Researcher: The target is the Nif3-like dinuclear metal center hexameric protein from Mycoplasmopsis felis.

Target sequence: MMGTLYGTSYQIVKYLDLLDFYDRNSEKYSATINKEFTIDEISHLIKEKLLLSEFRTNVINYNQKFKKICFLSGSGYIGQINQLVLNGIDLIITSDLKWSDWINYQEIKANILEIPHLDEEVFAFDLQEQLNNELPDLKVIVKKIKQPYRNI

Starting binder sequence: DNGVTVEIIMFERGGRRFVTVNVKAVSKKYRKRFLRVVRIILNFARDLGVRPVKEEASDENGVLRKRMRFEIPKNFLEKLEAFRAAN

The predicted pose of the binder on its target:
Amino acid sequence: MMGTLYGTSYQIVKYLDLLDFYDRNSEKYSATINKEFTIDEISHLIKEKLLLSEFRTNVINYNQKFKKICFLSGSGYIGQINQLVLNGIDLIITSDLKWSDWINYQEIKANILEIPHLDEEVFAFDLQEQLNNELPDLKVIVKKIKQPYRNI
Amino acid sequence: DNGVTVEIIMFERGGRRFVTVNVKAVSKKYRKRFLRVVRIILNFARDLGVRPVKEEASDENGVLRKRMRFEIPKNFLEKLEAFRAAN
């Protein structure tokens, strides 16, 4: 049984300080947590901890509570996401969705939070962790430089 | 505080994604620790198949600095998961 305990999705859950809620039965290339969040609460946590912005979601009721949340390391597939919904996952966090994916997931009533693909963030935070594992008292600061322009 | 600090800076330019890693030692007293930190960073990137596109070093009045810039490929997460599965 390879993957989910040591995969990218697991590391994301670790960087969010949510490992206490991690479901050990998480499927390969995913990480499920059992903790209650609204869409705004989980979005705010991810933005702060991973230095991200500009998420997309199909969640309309901002007071809705999600109790079983699955992070996917890739974009996922309709069959995979349908199976997650059938297994009781009530929010799926993924990346790189196409317009047709949004339509398909609306049809199966999957609640989705799309976040940016985390390539440089995983590199940066994994490096910080590696440095502090070897040198626990080393001061390591992670920053993101914003573009000198903004989209309107 | 051990006289060595690391700053990891993410940025994006023209659709390309970069991480710049700055290492600073406040004096030459910390040279051994400084070089160890640099080696850890370069080994980490090499093991993940990410080579620096730019490296700079300086010694200004005993303050040691090393700047390493890495370009992060679009498929980095997929490569990382494959690497972890093999190791």
């Amino acid at each position: 049984m390879m993957g989910t305990l040591y995969g990218t999705s697991y590391q994301i859950v670790k960087y969010l300080d949510l490992l206490d809620f991690y479901d050990r039965n998480s499927e390969k290339y995913s990480a499920t947590i059992n903790k209650e969040f609204t869409i705004d609460e989980i979005s705010h946590l991810i933005k702060e901890k991973l230095l991200l912005s500009e998420f997309r979601t199909n969640v309309i009721n901002y007071n809705q509570k999600f109790k079983k949340i699955c992070f996917l390391s890739g974009s996922g597939y309709i069959g995979q996401i349908n199976q997650l919904v059938l297994n009781g996952i009530d929010l799926i966090i993924t990346s790189d969705l196409k317009w047709s994916d949004w339509i398909n997931y609306q049809e199966i009533k999957a609640n989705i939070l799309e976040i940016p693909h985390l390539d440089e963030e995983v590199f940066a935070f994994d490096l910080q962790e590696q440095l502090n594992n070897e040198l626990p008292d080393l001061k390591v600061i992670v920053k993101k430089i914003k573009q000198p322009y903004r989209n309107i | 505080d051990n006289g060595v600090t690391v700053e990891i800076i993410m940025f994006e330019r023209g659709g390309r994604r970069f991480v710049t890693v700055n290492v600073k030692a406040v004096s030459k007293k910390y040279r051994k620790r400084f070089l160890r930190v640099v080696r850890i960073i370069l080994n980490f990137a090499r093991d993940l198949g990410v080579r620096p596109v730019k490296e700079e070093a300086s010694d200004e009045n005993g303050v040691l600095r090393k700047r390493m810039r890495f370009e992060i490929p679009k498929n980095f997460l997929e490569k990382l998961e494959a690497f972890r599965a093999a190791n």

Modeller: All structures and outcomes here come from computation, not from experiment.

Researcher: The first round makes E7S and F44H in the binder. Glu7 forms a salt bridge with target Lys143, while Phe44, in the first helix, lies against target Phe123, Asp126, Leu127 and Gln130. What happens?

Modeller: Predicted binding is about the same, so the starting design remains the incumbent, the best so far and the basis for the next round. Ser7 loses the bridge, and His44 trades contact with target Phe123 for a hydrogen bond to Asp126, which may compensate.

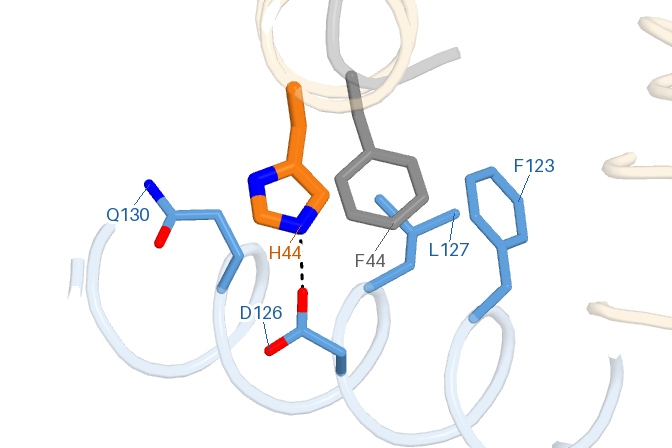
F44H is shown with the old side chain in gray, the new one in orange, and target Phe123, Asp126, Leu127 and Gln130 in blue. Here and below, any dashes link polar atoms that lie close in one sampled model; only those that persist from model to model count as bonds in the text.

Researcher: What about E7P with R84L? Glu7 reaches target Lys143 from the first strand, and Arg84, in the second helix, grazes target Tyr6, Gly7, Thr8 and Gln11.

Modeller: The pair is predicted to impair binding severely, and no reliable bound arrangement emerges. Proline may distort the strand that pairs with the target's backbone, though its effect isn't isolated.

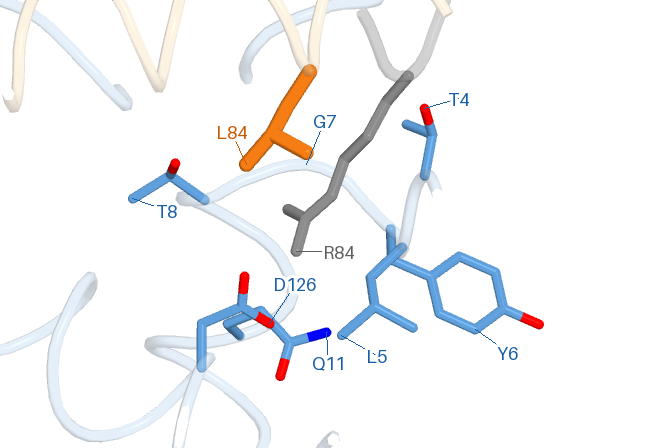
R84L is shown near target Tyr6, Gly7, Thr8 and Gln11.

Researcher: Next come I9K, M10F and I40N. On the target, Ile9 touches Ile145, Met10 meets Glu120, Glu121, Ala124 and Lys144, and Ile40 covers Leu131 and Glu134.

Modeller: These are expected to reduce affinity. Lys9 keeps its contact and Phe10 reaches target Leu51 while leaving Ala124, but Asn40 only skims its partners. Poorer cover of target Leu131 or the bulkier ring could be responsible.

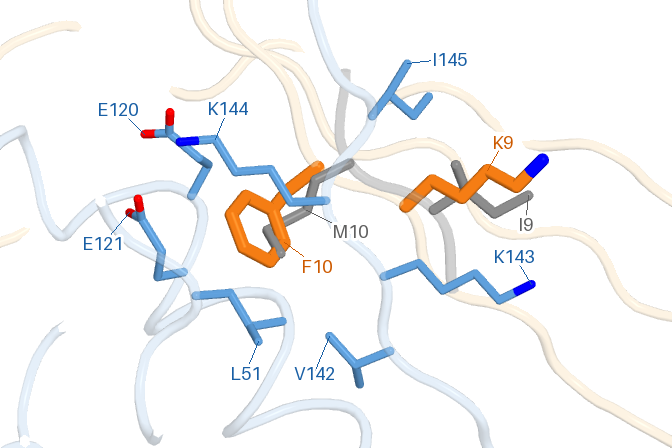
M10F and I9K appear with target Leu51, Glu120, Glu121, Lys144 and Ile145.

Researcher: And M10D, F44H and F70I? Met10 lies beside target Glu120 and Glu121, and both phenylalanines contact target Phe123.

Modeller: This set is predicted to impair binding. Asp10 keeps the backbone pairing but puts a negative charge near target Glu121, probably causing repulsion. His44 and Ile70 also largely let go of target Phe123.

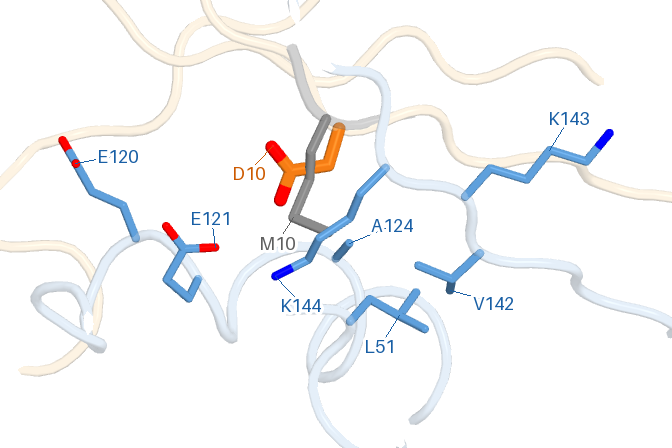
M10D is shown among target Glu120, Glu121, Ala124 and Lys144.

Researcher: How do R17K and F44W fare? Arg17, in the second strand, forms salt bridges with target Asp119 and Glu120, and Phe44 rests farther along that target helix.

Modeller: Expected affinity hardly moves. Lys17 keeps both bridges, and Trp44 keeps the old contacts while adding a hydrogen bond to target Asp126. Both seem to preserve the existing chemistry.

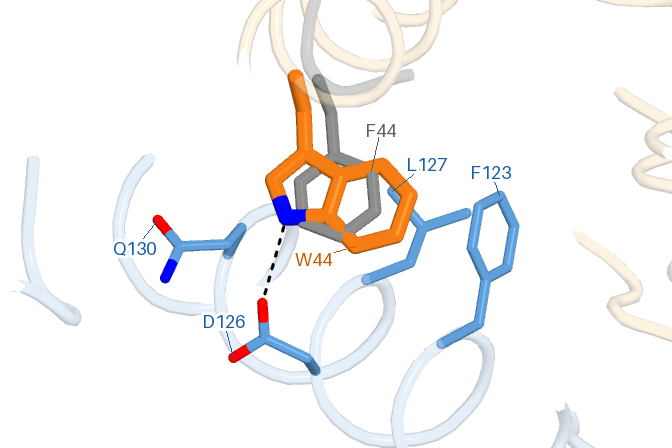
F44W appears against target Phe123, Asp126, Leu127 and Gln130.

Researcher: Consider I8Y, R17F and F44T. Ile8 nestles among target Ala124, Leu127, Gln128, Val140 and Val142, with Arg17 at the acidic pair and Phe44 over target Phe123.

Modeller: Together they are expected to reduce affinity greatly. Tyr8 keeps those neighbours and hydrogen-bonds to the backbone of target Gln128, but may crowd the site. Phe17 cannot form salt bridges and Thr44 loses target Phe123 and Asp126, so the cause may be shared.

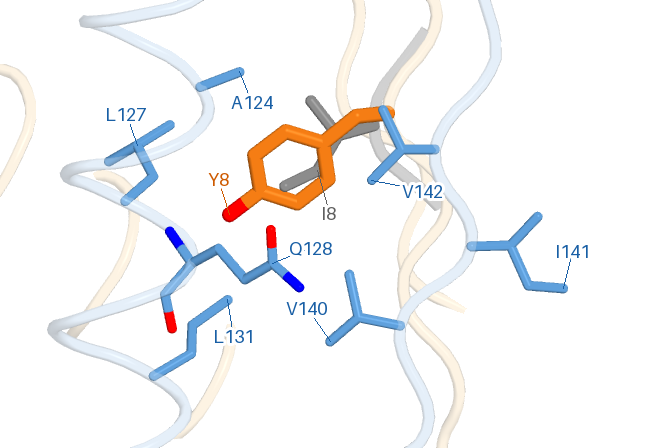
I8Y is shown among target Ala124, Leu127, Gln128, Leu131, Val140 and Val142.

Researcher: What of T5F and R33N? Thr5 touches target Lys139, and Arg33 pairs with target Asp137.

Modeller: No real change in binding is predicted. Phe5 still meets target Lys139, while Asn33 has no stable partner, suggesting that this salt bridge is dispensable.

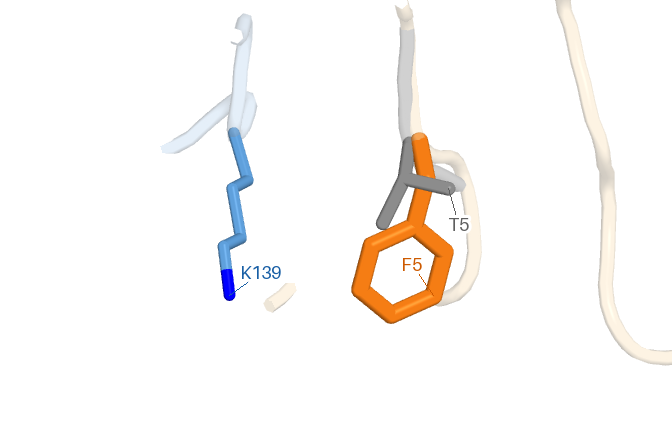
T5F appears beside target Lys139.

Researcher: Now V50I, F70Y and K74E. Val50 in a loop and Phe70 in the fourth strand touch target Phe123, while Lys74 brushes target His117 and Asp119.

Modeller: Affinity is expected to stay level. Ile50 and Tyr70 still meet target Phe123, and Glu74 remains at the fringe, which may explain why the charge reversal is tolerated.

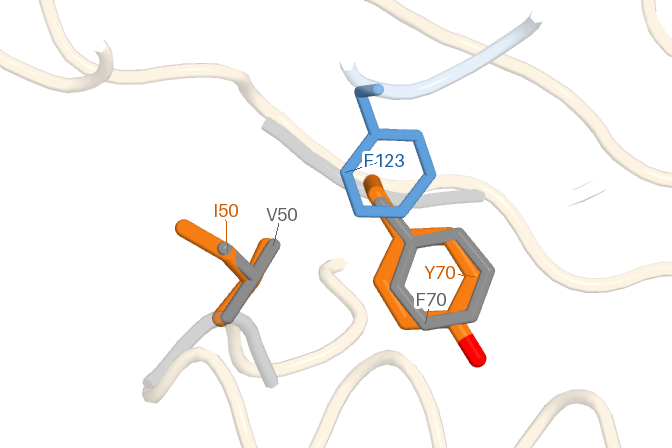
V50I and F70Y are shown with target Phe123.

Researcher: Then M10F, I72L and R84E? Met10 sits by target Glu121 and Ala124, loop residue Ile72 contacts target Asp119, Glu120 and Phe123, and Arg84 skims the region around target Thr8.

Modeller: The combination is predicted to impair binding. Phe10 adds target Val142 to its neighbours, Leu72 keeps its partners, and Glu84 meets target Thr4. Binder Leu77 loses its backbone hydrogen bond to target Asp119. Phe10 has now appeared in two setbacks, hinting at a poor fit.

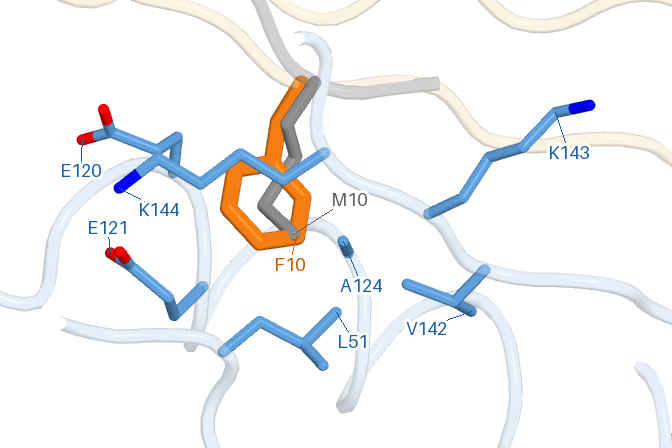
M10F appears with target Glu120, Glu121, Ala124, Val142 and Lys144.

Researcher: What about R33V, R36Q and R84I? These arginines respectively bridge to target Asp137, lean on target Leu135 and graze target Thr8.

Modeller: Predicted binding is essentially unchanged. Val33 loses the bridge, Gln36 still touches target Leu135, and Ile84 meets target Thr4. None of these charges appears essential.

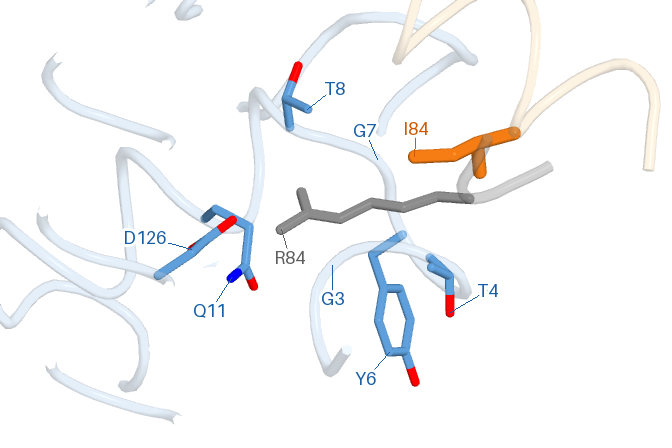
R84I is shown near target Thr4, Tyr6, Gly7 and Thr8.

Researcher: A45I and F70V both change residues touching target Phe123. What follows?

Modeller: They are expected to leave affinity about where it is. Val70 holds the contact while Ile45 makes it only faintly, so an aromatic ring seems unnecessary at binder position 70.

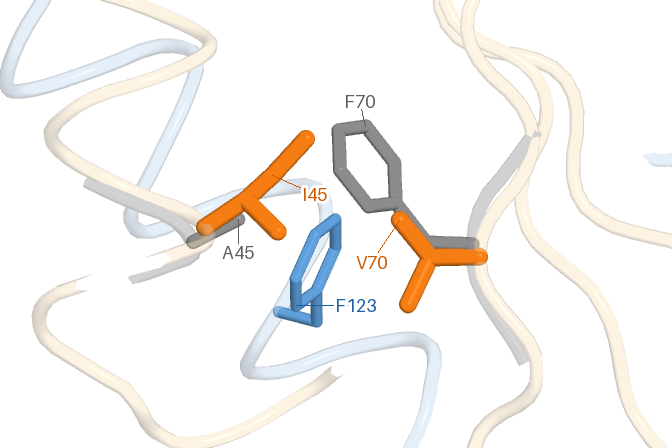
F70V and A45I appear with target Phe123.

Researcher: And R17H with F70W? Arg17 bridges to target Asp119 and Glu120, and Phe70 adjoins target Phe123.

Modeller: Again, predicted binding holds steady. His17 replaces the bridges with a hydrogen bond to target Glu120, and Trp70 stays on target Phe123. Both positions look permissive.

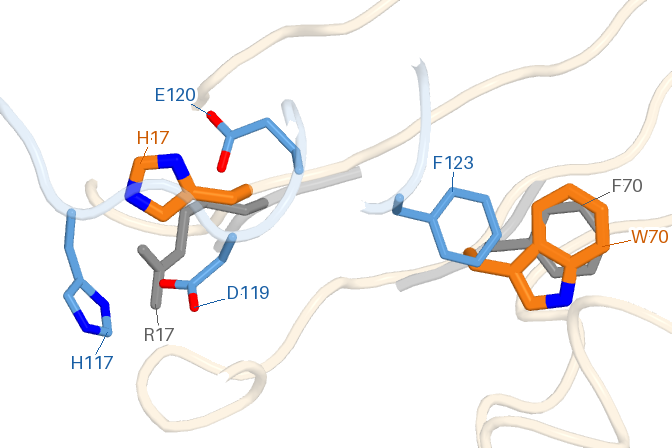
R17H and F70W are shown with target His117, Asp119, Glu120 and Phe123.

Researcher: Next are L77Y and E81D, in the second helix. Leu77 contacts target Thr8, His117, Leu118, Asp119 and Val122. Glu81 hydrogen-bonds to target Thr8 and Ser73 and touches Tyr29.

Modeller: This pair is predicted to improve binding, and both mutations enter the incumbent. Tyr77 keeps the backbone bond to target Asp119, reaches target Phe123 and hydrogen-bonds to its backbone. Asp81 retains only target Tyr29, while binder Asn75 gains bonds to target His117 and Asp119. Tyrosine's longer reach and hydroxyl plausibly help, although the mutations aren't separated.

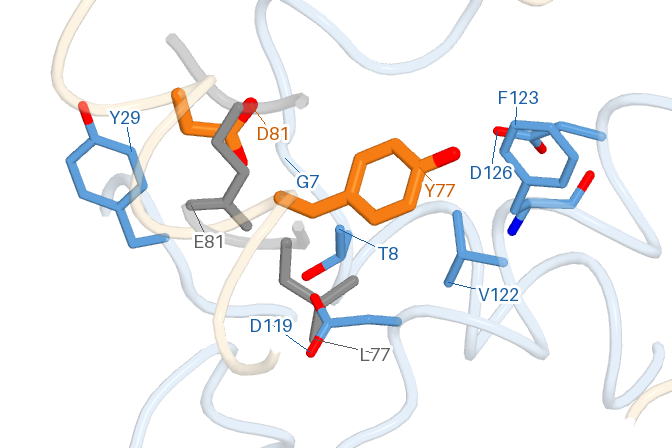
L77Y and E81D appear with target Thr8, Tyr29, Asp119, Val122 and Phe123.

Researcher: On that incumbent, what do D1S, V21A and F44L do? Asp1 has no lasting contact, Val21 touches target Leu127, and Phe44 spans target Phe123 to Gln130.

Modeller: They are expected to reduce affinity. Ser1 only brushes the target, Ala21 loses its contact, and Leu44 misses target Phe123 and Asp126. Thinner hydrophobic packing along the target helix is a likely cause.

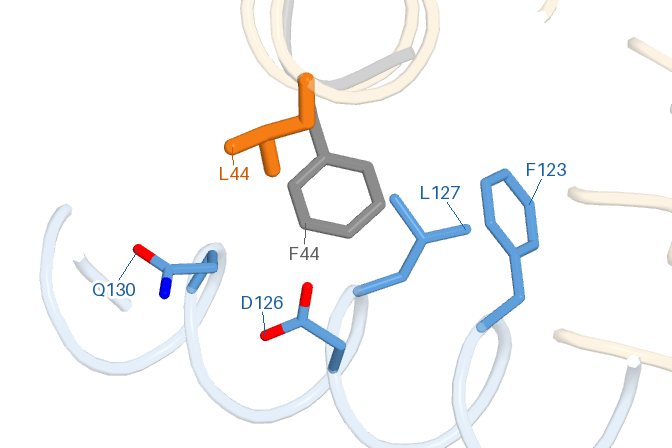
F44L is shown with target Phe123, Asp126, Leu127 and Gln130.

Researcher: How about I8L, M10Q and I40V? Ile8 and Met10 sit between the target's helix and strand, both touching its Ala124. Ile40 meets target Leu131, Glu134 and Leu135.

Modeller: These are predicted to impair binding sharply. Leu8 keeps its partners, Gln10 hydrogen-bonds to the backbone of target Glu121, and Val40 loses target Leu135. Binder Tyr77 also loses its bond to target Phe123. Such modest shifts don't explain so large a drop.

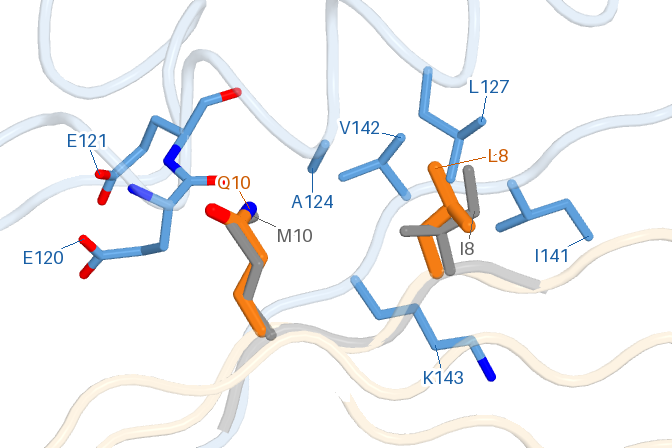
M10Q and I8L appear among target Glu121, Ala124, Leu127 and Val142.

Researcher: Now M10G, R17A and R33A. Met10 lies against target Glu120, Glu121, Ala124 and Lys144, and the arginines bridge to target Asp119, Glu120 and Asp137.

Modeller: Expected affinity is about the same, so the incumbent stays. The bridges vanish, but Gly10 keeps its backbone bonds to target Lys143 and Ile145. That pairing may matter more than the side chain, and a new hydrogen bond from binder Tyr77 to target Asp126 may offset some losses.

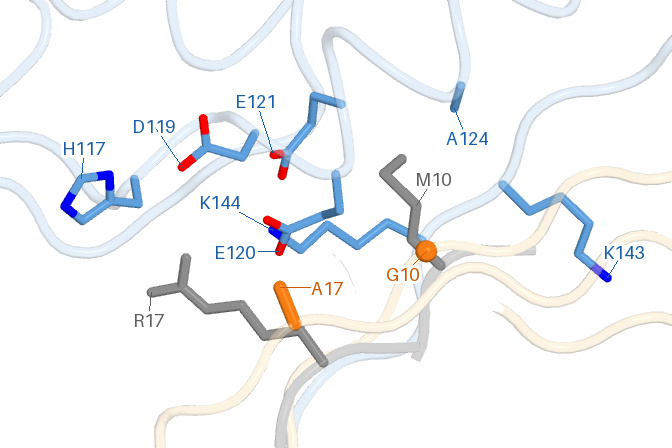
M10G and R17A are shown with target Asp119, Glu120, Glu121 and Lys144.

Researcher: What of M10L, Y77L and D81E? Met10 adjoins target Ala124, Tyr77 reaches target Phe123, and Asp81 touches target Tyr29.

Modeller: This round is expected to reduce affinity. Leu10 keeps methionine's contacts and Glu81 regains a bond to target Thr8, but Leu77 lacks the hydrogen bonds to target Asp119 and Phe123. Undoing the earlier pair probably accounts for the decline.

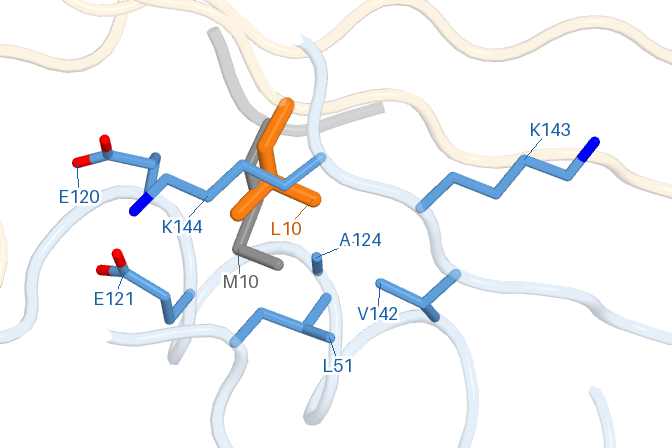
M10L appears with target Glu120, Glu121, Ala124 and Lys144.

Researcher: Then R33K, I41L and I72L? Arg33 pairs with target Asp137, Ile41 touches target Leu127 and Leu131, and Ile72 meets target Asp119, Glu120 and Phe123.

Modeller: The trio is expected to enhance affinity and joins the incumbent. Lys33 and Leu72 keep the same partners, and Leu41 retains only target Leu127. The contacts don't explain the gain, and no single mutation can be credited.

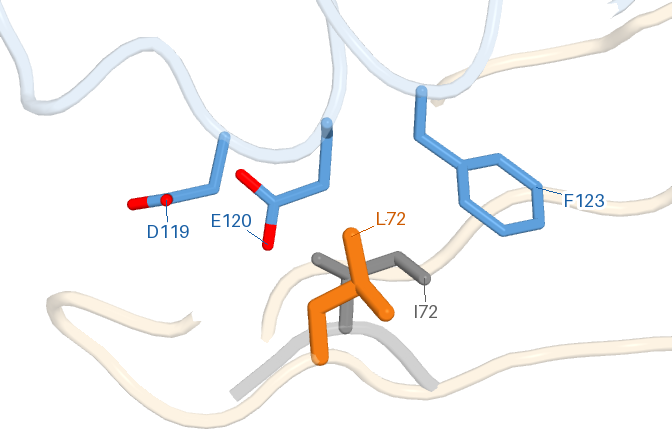
I72L is shown against target Asp119, Glu120 and Phe123.

Researcher: And K74D with Y77L? Lys74 now bridges to target Asp96 and touches His117, while Tyr77 bonds to target Asp119 and Phe123.

Modeller: They are predicted to impair binding, so neither is kept. Asp74 loses the bridge and Leu77 loses both hydrogen bonds. This fits a useful role for tyrosine, though the charge reversal may contribute.

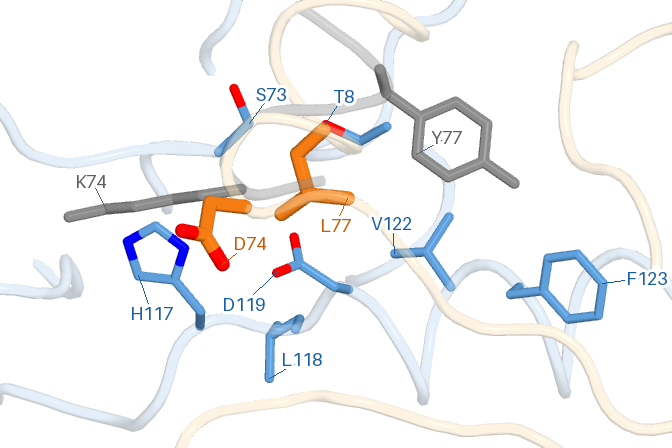
Y77L and K74D appear with target Thr8, His117, Asp119, Val122 and Phe123.

Researcher: Which design is best overall?

Modeller: The one carrying R33K, I41L, I72L, L77Y and E81D, which together are predicted to improve binding greatly over the start.

Its sequence: DNGVTVEIIMFERGGRRFVTVNVKAVSKKYRKKFLRVVRILLNFARDLGVRPVKEEASDENGVLRKRMRFELPKNFYEKLDAFRAAN

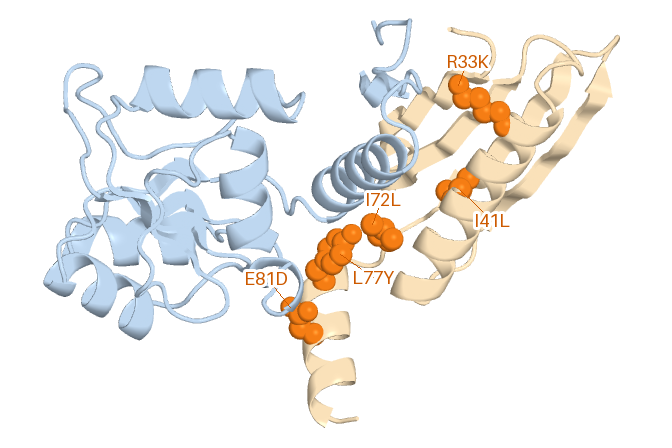
The whole final complex is shown with the target in pale blue, the binder in pale orange and the side chains that differ from the start as orange spheres.

Researcher: So what does this target want from a binder?

Modeller: The predictions favor a strand whose positions 6, 8 and 10 pair with the backbone of target Lys139 to Ile145, with Val6 and Ile8 supplying branched hydrophobic side chains. Along the target helix, they favor hydrophobic binder residues at 21, 40, 41 and 72 and an aromatic ring at 44. They also favor binder Tyr77, alongside Asp81, reaching target Phe123. The salt bridges from binder positions 7, 17 and 33 look negotiable, as does side-chain size at 70.

Since the mutations come in groups, the warnings are tentative. In the binder, the predictions disfavor proline at 7, replacing Ile8, and shrinking the side chains at 21, 40 and 44 to small or, at 44, nonaromatic ones. Aspartate, phenylalanine and glutamine at 10 also accompany losses, even though glycine is tolerated there.